# Side-chain variants of a minibinder against bacterioferritin

Target, bacterioferritin from a Marinimicrobia bacterium: MKLQNKKILNILNNALEIELAGVVKYTHYAFMVQGPYRLTIVEWLRGQAKESLLHAETVGEHITSLGEHPSLKISDLLETHKHSTEDILIECLDHERAAIKAYYLLLKHVEGKSIMLEEFARNQIAAEEMHEAEIKKMLRDNF

Starting binder: GLAMVQYYEKSIRLVREDMEILSADRAFMNRFFAAARQGVRESPEGTDADLEEIDGVEREFRAIMRNDLRDARALLAQDKRNLARERRLYRAS

Co-folded model of the target and the binder:
């Protein structure tokens, strides 16, 4: 594997860690939201858990297409908190922003070099920016 | 009242859908971690420490999912009891 692929691999592993944490965290948050916000927010959280699962699968496939294996660190990515609904949405916002940052870094390293990864990074950025906007709206409208 | 009956009916549906999501999460995790271990075994640079790290990550994910499933079952049981109570009150009114 060339040095450039090693940088791309590290970026993909970081994105994979974020997406795997999203599967578990978003599912967990859906159980934590109670009361009048439940119908508005739980369905969104469930959707994000499903999307994180699909994204993790796709990132994993990209890692193996480079002839590599996933390399995971489980530090504080799975930290769960018992917080207000507003705090849960702020944590979701931070999570989506971390994903956006990871995919922008991927785009920087593959742009002009790999059409497949370039398009993947752009698609992920667009999706995660939409999620960021949705969370901001939920926070503005409810808190 | 009828509003409370409808609330618990919807809550039961949502909890059941969440339990299906947990089942899909577990199936994905089984496939993902099996593939990750296989990748380490096939890699000339793979080590037993890499395998132990994967095992540790998997245990933490599964613990969270197991607790969520337990909580979902408890919530479902509570919703069913509350629904039955609210239906009796509505019919009696």
């Amino acid at each position: 594997m060339k040095l450039q692929n090693k940088k791309i691999l590290n970026i993909l592993n970081n994105a994979l860690e974020i997406e795997l944490a999203g599967v578990v965290k978003y599912t967990h948050y859906a159980f934590m939201v109670q009361g009048p916000y439940r119908l508005t927010i739980v369905e969104w959280l469930r959707g994000q858990a499903k999307e994180s699962l699909l994204h993790a699968e796709t990132v994993g496939e990209h890692i193996t297409s480079l002839g590599e294996h996933p390399s995971l660190k489980i530090s504080d990515l799975l930290e769960t908190h018992k917080h207000s609904t507003e705090d849960i949405l702020i944590e979701c916002l931070d999570h989506e922003r971390a994903a956006i940052k990871a995919y922008y870094l991927l785009l920087k390293h593959v742009e002009g070099k790999s059409i497949m990864l370039e398009e993947f990074a752009r698609n992920q950025i667009a999706a995660e920016e939409m999620h960021e906007a949705e969370i901001k709206k939920m926070l503005r409208d409810n808190f | 009242g009828l509003a409370m009956v409808q609330y618990y009916e919807k809550s039961i549906r949502l909890v059941r859908e969440d339990m299906e999501i947990l089942s899909a999460d577990r199936a994905f995790m089984n496939r993902f971690f099996a593939a990750a271990r296989q990748g380490v075994r096939e890699s000339p640079e793979g080590t037993d420490a890499d395998l132990e790290e994967i095992d540790g990550v998997e245990r933490e994910f599964r613990a969270i999912m197991r607790n969520d499933l337990r909580d979902a079952r408890a919530l479902l049981a509570q919703d069913k009891r509350n629904l039955a109570r609210e239906r009796r009150l509505y019919r009696a009114s």

All structures and outcomes described here were predicted by computation, and none was measured experimentally.

## 1. Position 18

The binder's first helix received leucine in place of Asp18, which had touched target Phe31 and formed a salt bridge with target Arg46. The mutation was computed to be strongly favorable, and this variant replaced the start as the reference for comparison. Leu18 lay against target Thr27, Ala30, Phe31 and Arg46. This largely nonpolar patch probably suited a hydrocarbon better than a carboxylate, which is costly to strip of water.

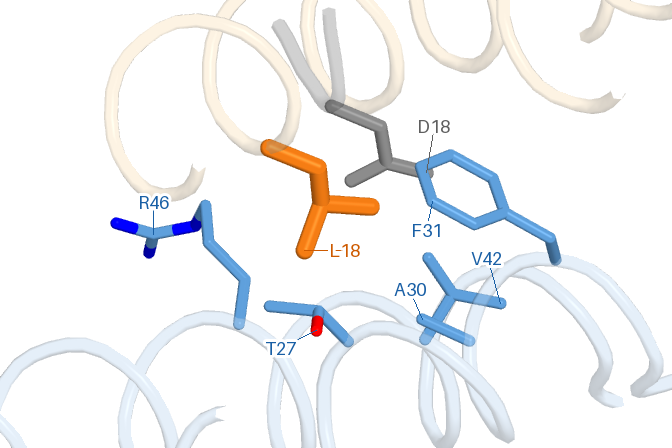
Leucine (orange) in place of Asp18 (gray), with target Thr27, Ala30, Phe31 and Arg46 in blue. Here and below, any dashes link polar atoms that lie close in one sampled model; some don't hold up in repeat predictions, and the text doesn't count them.

## 2. Positions 11 and 21

Threonine in place of Ser11 was paired with valine in place of Ile21. The serine had hydrogen-bonded to target Arg38, and the isoleucine had touched target Arg46, Ala49 and Lys50. The pair was computed to be strongly unfavorable. Thr11 lost the bond, as did binder Tyr7, and Val21 no longer reached Ala49. Either loss could have mattered.

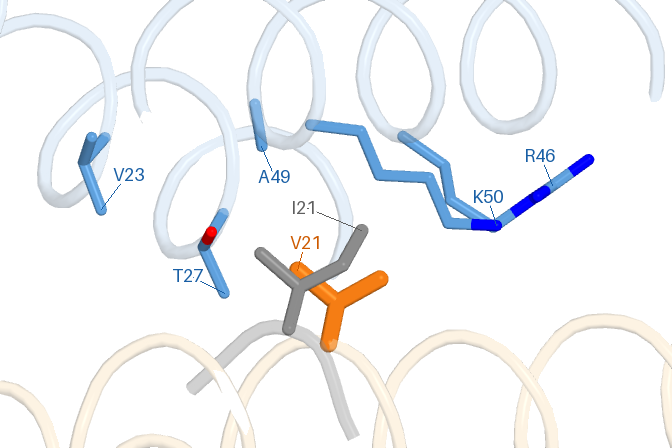
Valine in place of Ile21, near target Arg46, Ala49 and Lys50.

## 3. Position 60

The binder's second helix took phenylalanine in place of Glu60, which had only grazed target Ile74 and Leu78. The computed effect was neutral, and the reference stood. The ring settled against Leu78, a contact perhaps too peripheral to help.

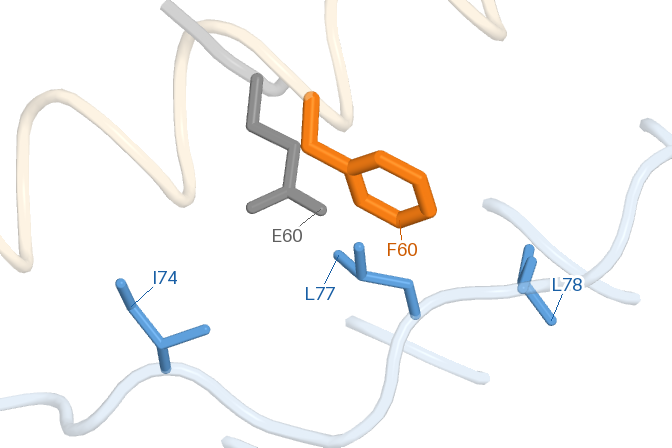
Phenylalanine in place of Glu60, near target Ile74, Leu77 and Leu78.

## 4. Positions 28 and 60

Arginine in place of Phe28 accompanied isoleucine in place of the lightly engaged Glu60. The ring had rested on target Leu20, Leu53, Ala56 and Glu57. This variant was computed to be strongly unfavorable. No reliable binding arrangement emerged, so its contacts were unknown. A charge facing the target's leucines was a plausible cause, although neither mutation was tested alone.

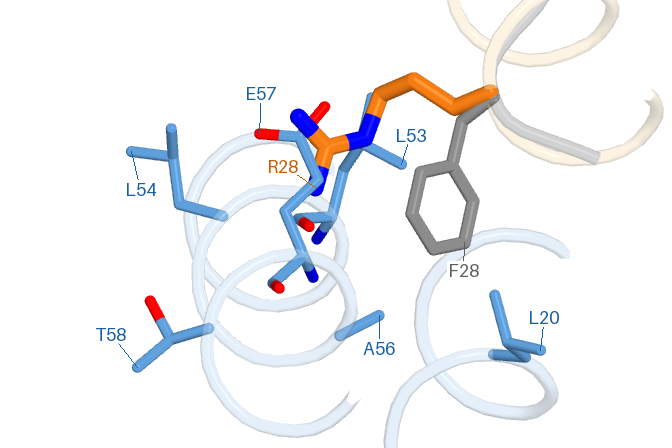
Arginine in place of Phe28, superimposed on the reference's pose, near target Leu20, Leu53 and Glu57.

## 5. Positions 15 and 36

Lysine in place of Val15 and glycine in place of Ala36 altered residues that had just brushed target Phe31 and Pro70, respectively. Together they were computed to be highly unfavorable. Lys15 leaned on Phe31, while binder Tyr7 and Ser11 lost their hydrogen bonds to target Arg38. Those losses, or glycine's tendency to loosen helices, may have been responsible.

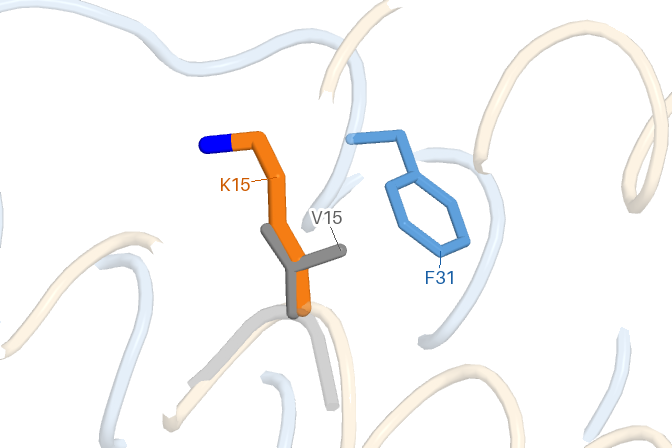
Lysine in place of Val15, beside target Phe31.

## 6. Position 14

This variant carried tyrosine in place of Leu14, a neighbor of target Val42 and Glu43. It was computed to be strongly unfavorable. Tyr14 met target Leu39 and Val42, and the salt bridge from binder Lys10 to Glu43 disappeared, suggesting that the larger ring disturbed its surroundings.

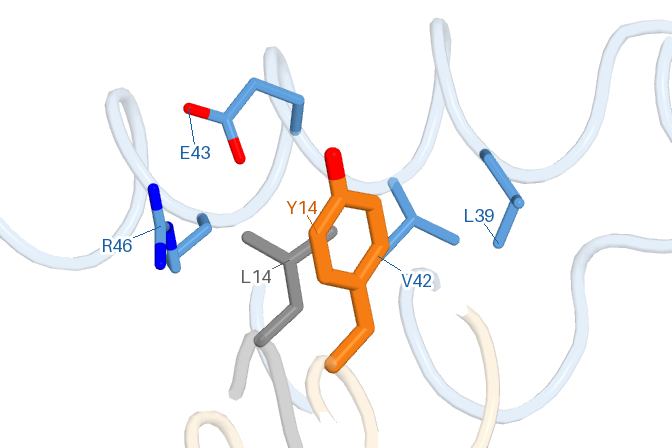
Tyrosine in place of Leu14, near target Leu39, Val42 and Glu43.

## 7. Positions 25 and 36

Phenylalanine in place of Asp25 came with tyrosine in place of Ala36. The aspartate had touched target Val23, while the alanine had scarcely reached target Pro70. Computed to be favorable, both mutations entered the reference. Phe25 contacted target Val23, Val24 and Leu53, and Tyr36 touched target Ser71 and hydrogen-bonded to the backbone of target Leu72. Removing a charge from a hydrophobic surface probably helped, though this variant could not apportion the gain.

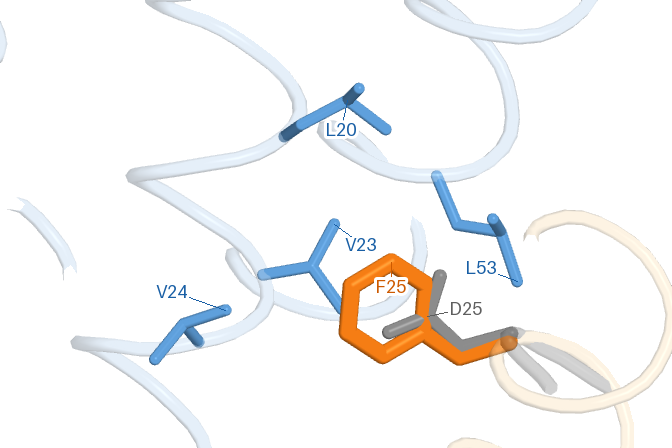
Phenylalanine in place of Asp25, near target Leu20, Val23, Val24 and Leu53.

## 8. Positions 32 and 57

The binder next took asparagine in place of Phe32 and tyrosine in place of Val57. The phenylalanine had contacted target Leu16, Pro70 and Leu72, and the valine target Ile74. The combination was computed to be favorable and became the reference. Asn32 made little contact, whereas Tyr57 lay on the target's loop at Leu72 and Lys73. Binder Phe33 and Ile54 also reached Leu72, so repacking around this loop may have supplied the benefit.

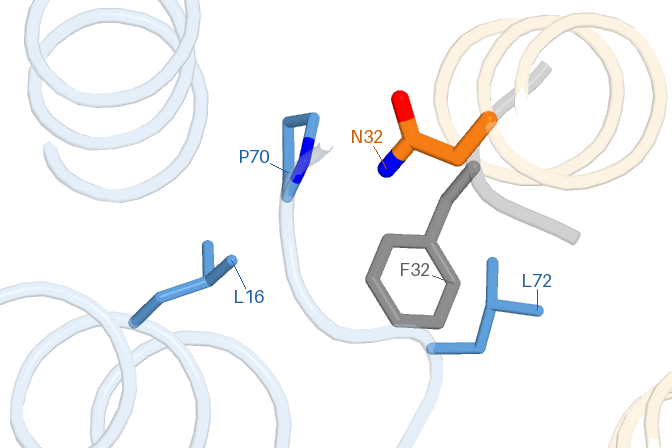
Asparagine in place of Phe32, near target Leu16, Pro70 and Leu72.

## 9. Positions 18 and 22

Valine in place of Leu18 was combined with glutamate in place of Leu22. Both leucines had touched target Thr27 and Phe31, and Leu18 also target Ala30 and Arg46. The pair was computed to be neutral and was not retained. Val18 kept the same partners, and Glu22 exchanged its packing for a hydrogen bond to Thr27. A smaller nonpolar residue apparently sufficed at position 18.

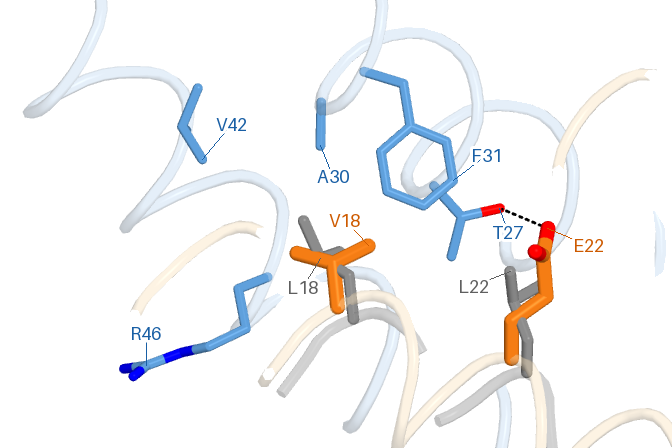
Valine in place of Leu18 and glutamate in place of Leu22, near target Thr27, Ala30, Phe31 and Arg46.

## 10. Position 57

Glutamine in place of Tyr57 removed the ring resting on target Leu72 and Lys73. Little difference was computed, and tyrosine stayed. Gln57 only skimmed those residues, implying that the ring was dispensable and that the gain in variant 8 may have come from losing Phe32 or Val57.

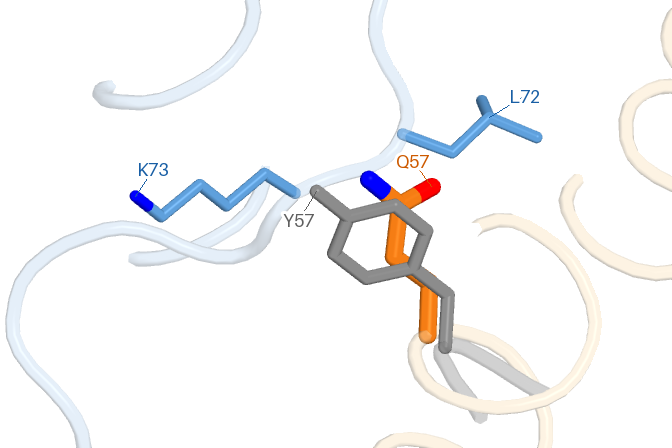
Glutamine in place of Tyr57, beside target Leu72 and Lys73.

## 11. Positions 25 and 72

Tyrosine in place of Phe25 was joined by valine in place of binder Ala72. The ring had covered target Leu20, Val23, Val24 and Leu53, and the alanine had touched target Phe31. The result was computed to be strongly unfavorable. Both positions kept their partners, although binder Leu22 left Phe31, so the contacts explained little. A buried hydroxyl or crowding by valine was possible.

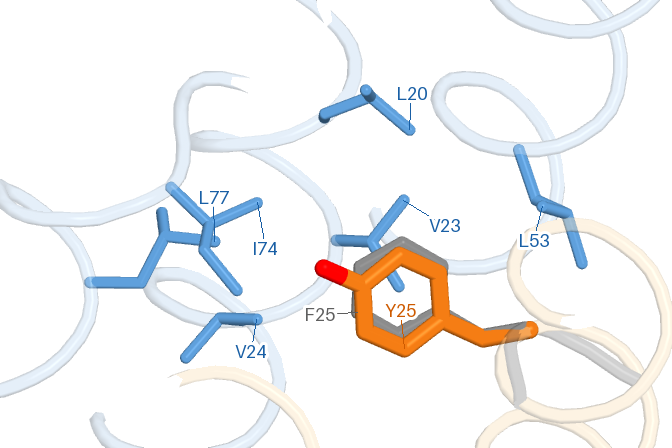
Tyrosine in place of Phe25, among target Leu20, Val23, Val24 and Leu53.

## 12. Positions 25 and 36

Leucine in place of Phe25, on that same hydrophobic patch, accompanied alanine in place of Tyr36, which by then touched target His69 and Leu72. The variant was computed to be neutral, leaving the reference unchanged. Leu25 retained target Val23 and Leu53, and Ala36 kept both loop contacts. This suggested that a nonpolar residue at position 25 had mattered more than Tyr36 in variant 7.

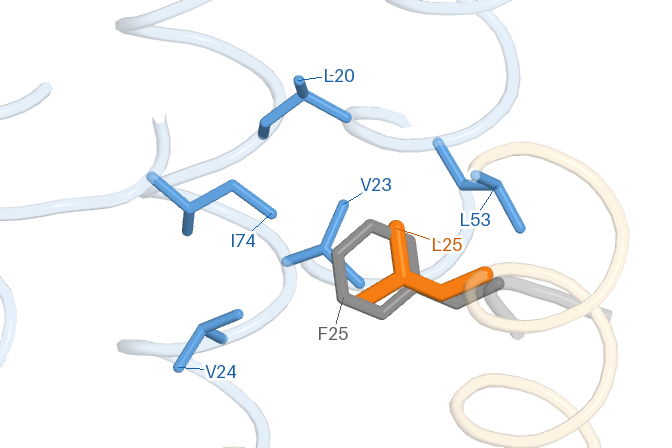
Leucine in place of Phe25, near target Leu20, Val23, Val24 and Leu53.

## 13. Positions 29 and 75

Phenylalanine in place of Met29 and glutamine in place of Leu75 changed residues lying on target Leu20 and Phe31, respectively. They were computed to be unfavorable. Phe29 added target Leu72 and Ile74, but Gln75 and binder Leu22 both lacked contact with Phe31. Uncovering that ring may have outweighed the added packing.

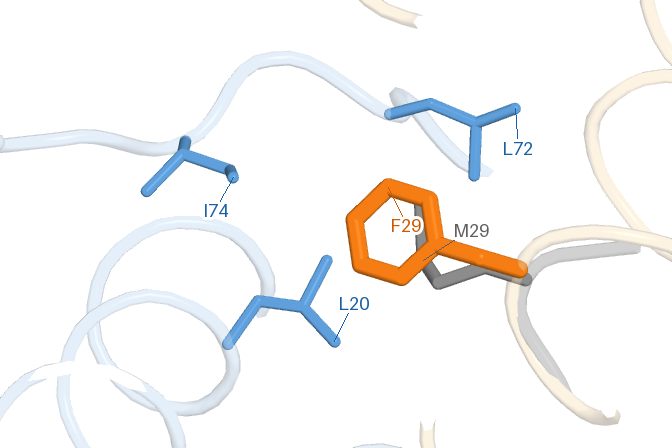
Phenylalanine in place of Met29, near target Leu20, Leu72 and Ile74.

## 14. Positions 14 and 22

Tyrosine in place of Leu14 recurred, now with alanine in place of Leu22. The first leucine had touched target Val42 and Glu43, the second target Thr27 and Phe31. The computed outcome was unfavorable. Tyr14 hydrogen-bonded to Glu43, binder Lys10 again lost its salt bridge, and Ala22 made no lasting contact. Given variant 6, the tyrosine was the likelier cause.

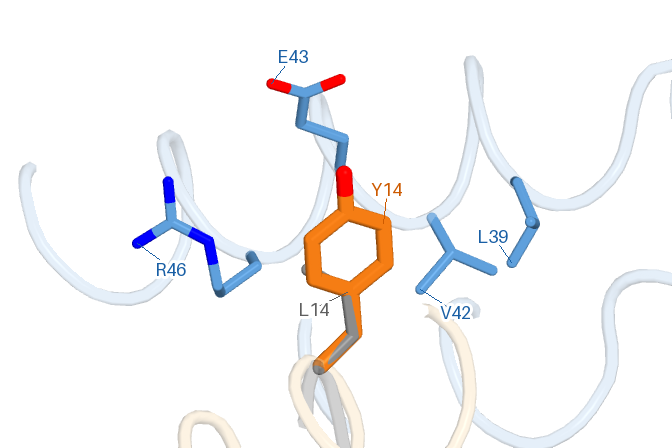
Tyrosine in place of Leu14, with target Leu39, Val42, Glu43 and Arg46.

## 15. Positions 17 and 22

This variant had proline in place of Glu17, a salt-bridge partner of target Arg46, and isoleucine in place of Leu22, which lay on target Thr27 and Phe31. It was computed to be neutral and was not carried forward. Ile22 preserved both contacts, and Pro17 still touched Arg46. The salt bridge thus seemed expendable, though the contacts did not explain why the helix tolerated proline.

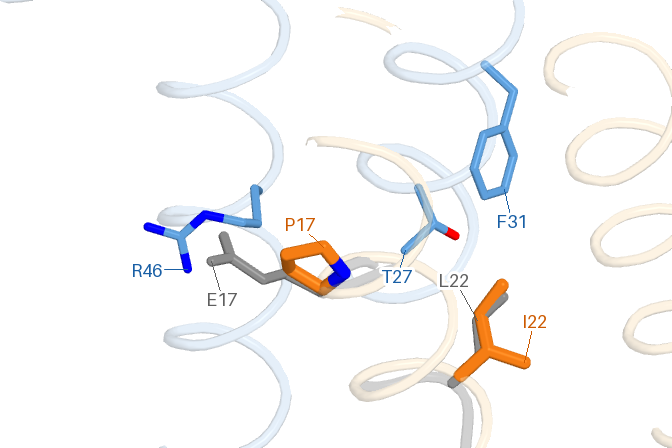
Proline in place of Glu17 and isoleucine in place of Leu22, near target Thr27, Phe31 and Arg46.

## 16. Positions 7 and 28

Asparagine in place of Tyr7 came with isoleucine in place of Phe28. The tyrosine had hydrogen-bonded to target Arg38 and touched target Leu39, while the phenylalanine had spanned target Leu20, Leu53, Ala56 and Glu57. The mutations were computed to be unfavorable. Asn7 kept only Leu39, and Ile28 only Leu53 and Glu57. Shorter reach at either site could have accounted for the decline.

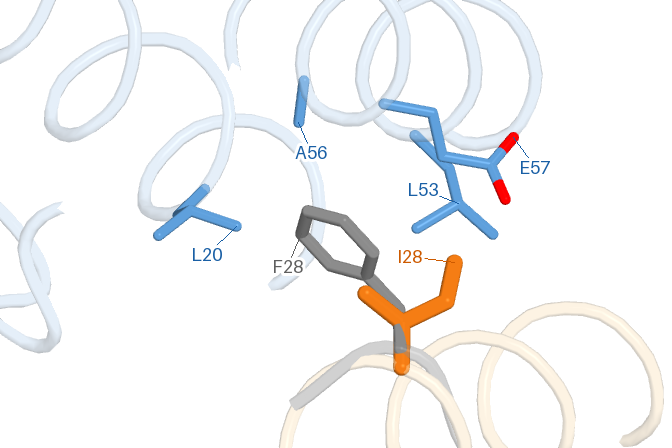
Isoleucine in place of Phe28, near target Leu20, Leu53, Ala56 and Glu57.

## 17. Positions 7 and 17

Valine in place of Tyr7 and lysine in place of Glu17 altered the polar partners of target Arg38 and Arg46, respectively. This pairing was computed to be highly unfavorable. Both polar interactions vanished, although contacts with target Leu39 and Arg46 persisted. Since proline had been tolerated at position 17, repulsion between Lys17 and Arg46, or the loss of Tyr7, was a likelier cause than the missing salt bridge.

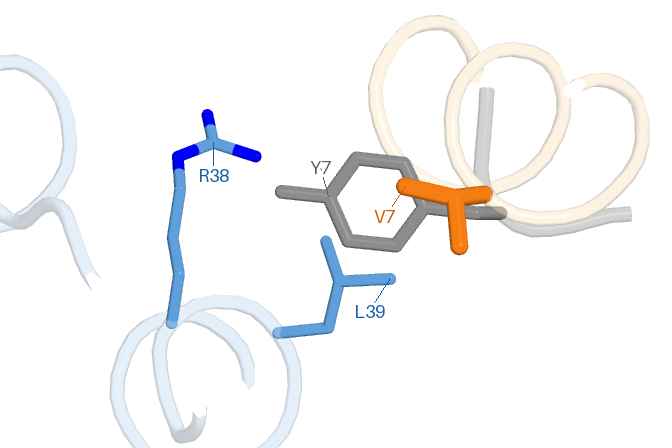
Valine in place of Tyr7, beside target Arg38 and Leu39.

## 18. Position 18

Glutamine in place of Leu18 changed the residue facing target Thr27, Ala30, Phe31 and Arg46. The mutation was computed to be unfavorable. Gln18 gained a hydrogen bond to Thr27 but lost Ala30 and Phe31. As with aspartate, a polar interaction apparently could not substitute for nonpolar coverage.

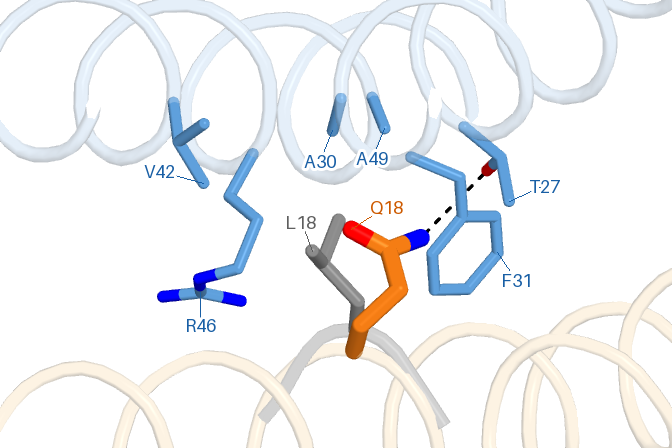
Glutamine in place of Leu18, near target Thr27, Ala30, Phe31 and Arg46.

## What the predictions favored

Variant 8 was the best design overall, with a predicted interface far better than that of the start. It carried the new residues Leu18, Phe25, Asn32, Tyr36 and Tyr57.

Final binder: GLAMVQYYEKSIRLVRELMEILSAFRAFMNRNFAAYRQGVRESPEGTDADLEEIDGYEREFRAIMRNDLRDARALLAQDKRNLARERRLYRAS

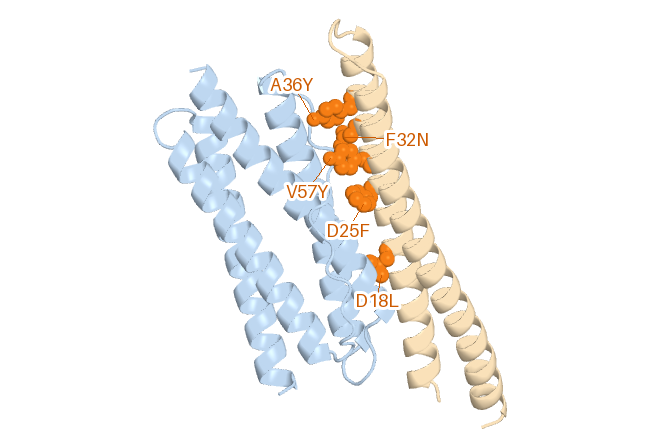
The final complex, with the target pale blue, the binder pale orange and side chains differing from the start as orange spheres.

The predictions favored a nonpolar stripe along the binder's first helix. This meant leucine or perhaps valine at position 18, facing target Ala30 and Phe31; phenylalanine or leucine at 25, facing target Val23 and Leu53; and phenylalanine at 28, spanning target Leu20 and Leu53. They also preferred leucine to tyrosine at 14. Paired mutations gave less certain support for keeping binder Ile21, binder Tyr7 and Ser11 as partners of target Arg38, and binder Ala72 and Leu75 against target Phe31. Binder positions 22, 57 and 60 tolerated both polar and nonpolar or aromatic side chains.

The predictions most clearly disfavored aspartate or glutamine at binder position 18 and tyrosine at 14. More tentatively, they argued against a charge or hydroxyl at 25, arginine or a shorter side chain at 28, and a positive charge at 17 opposite target Arg46.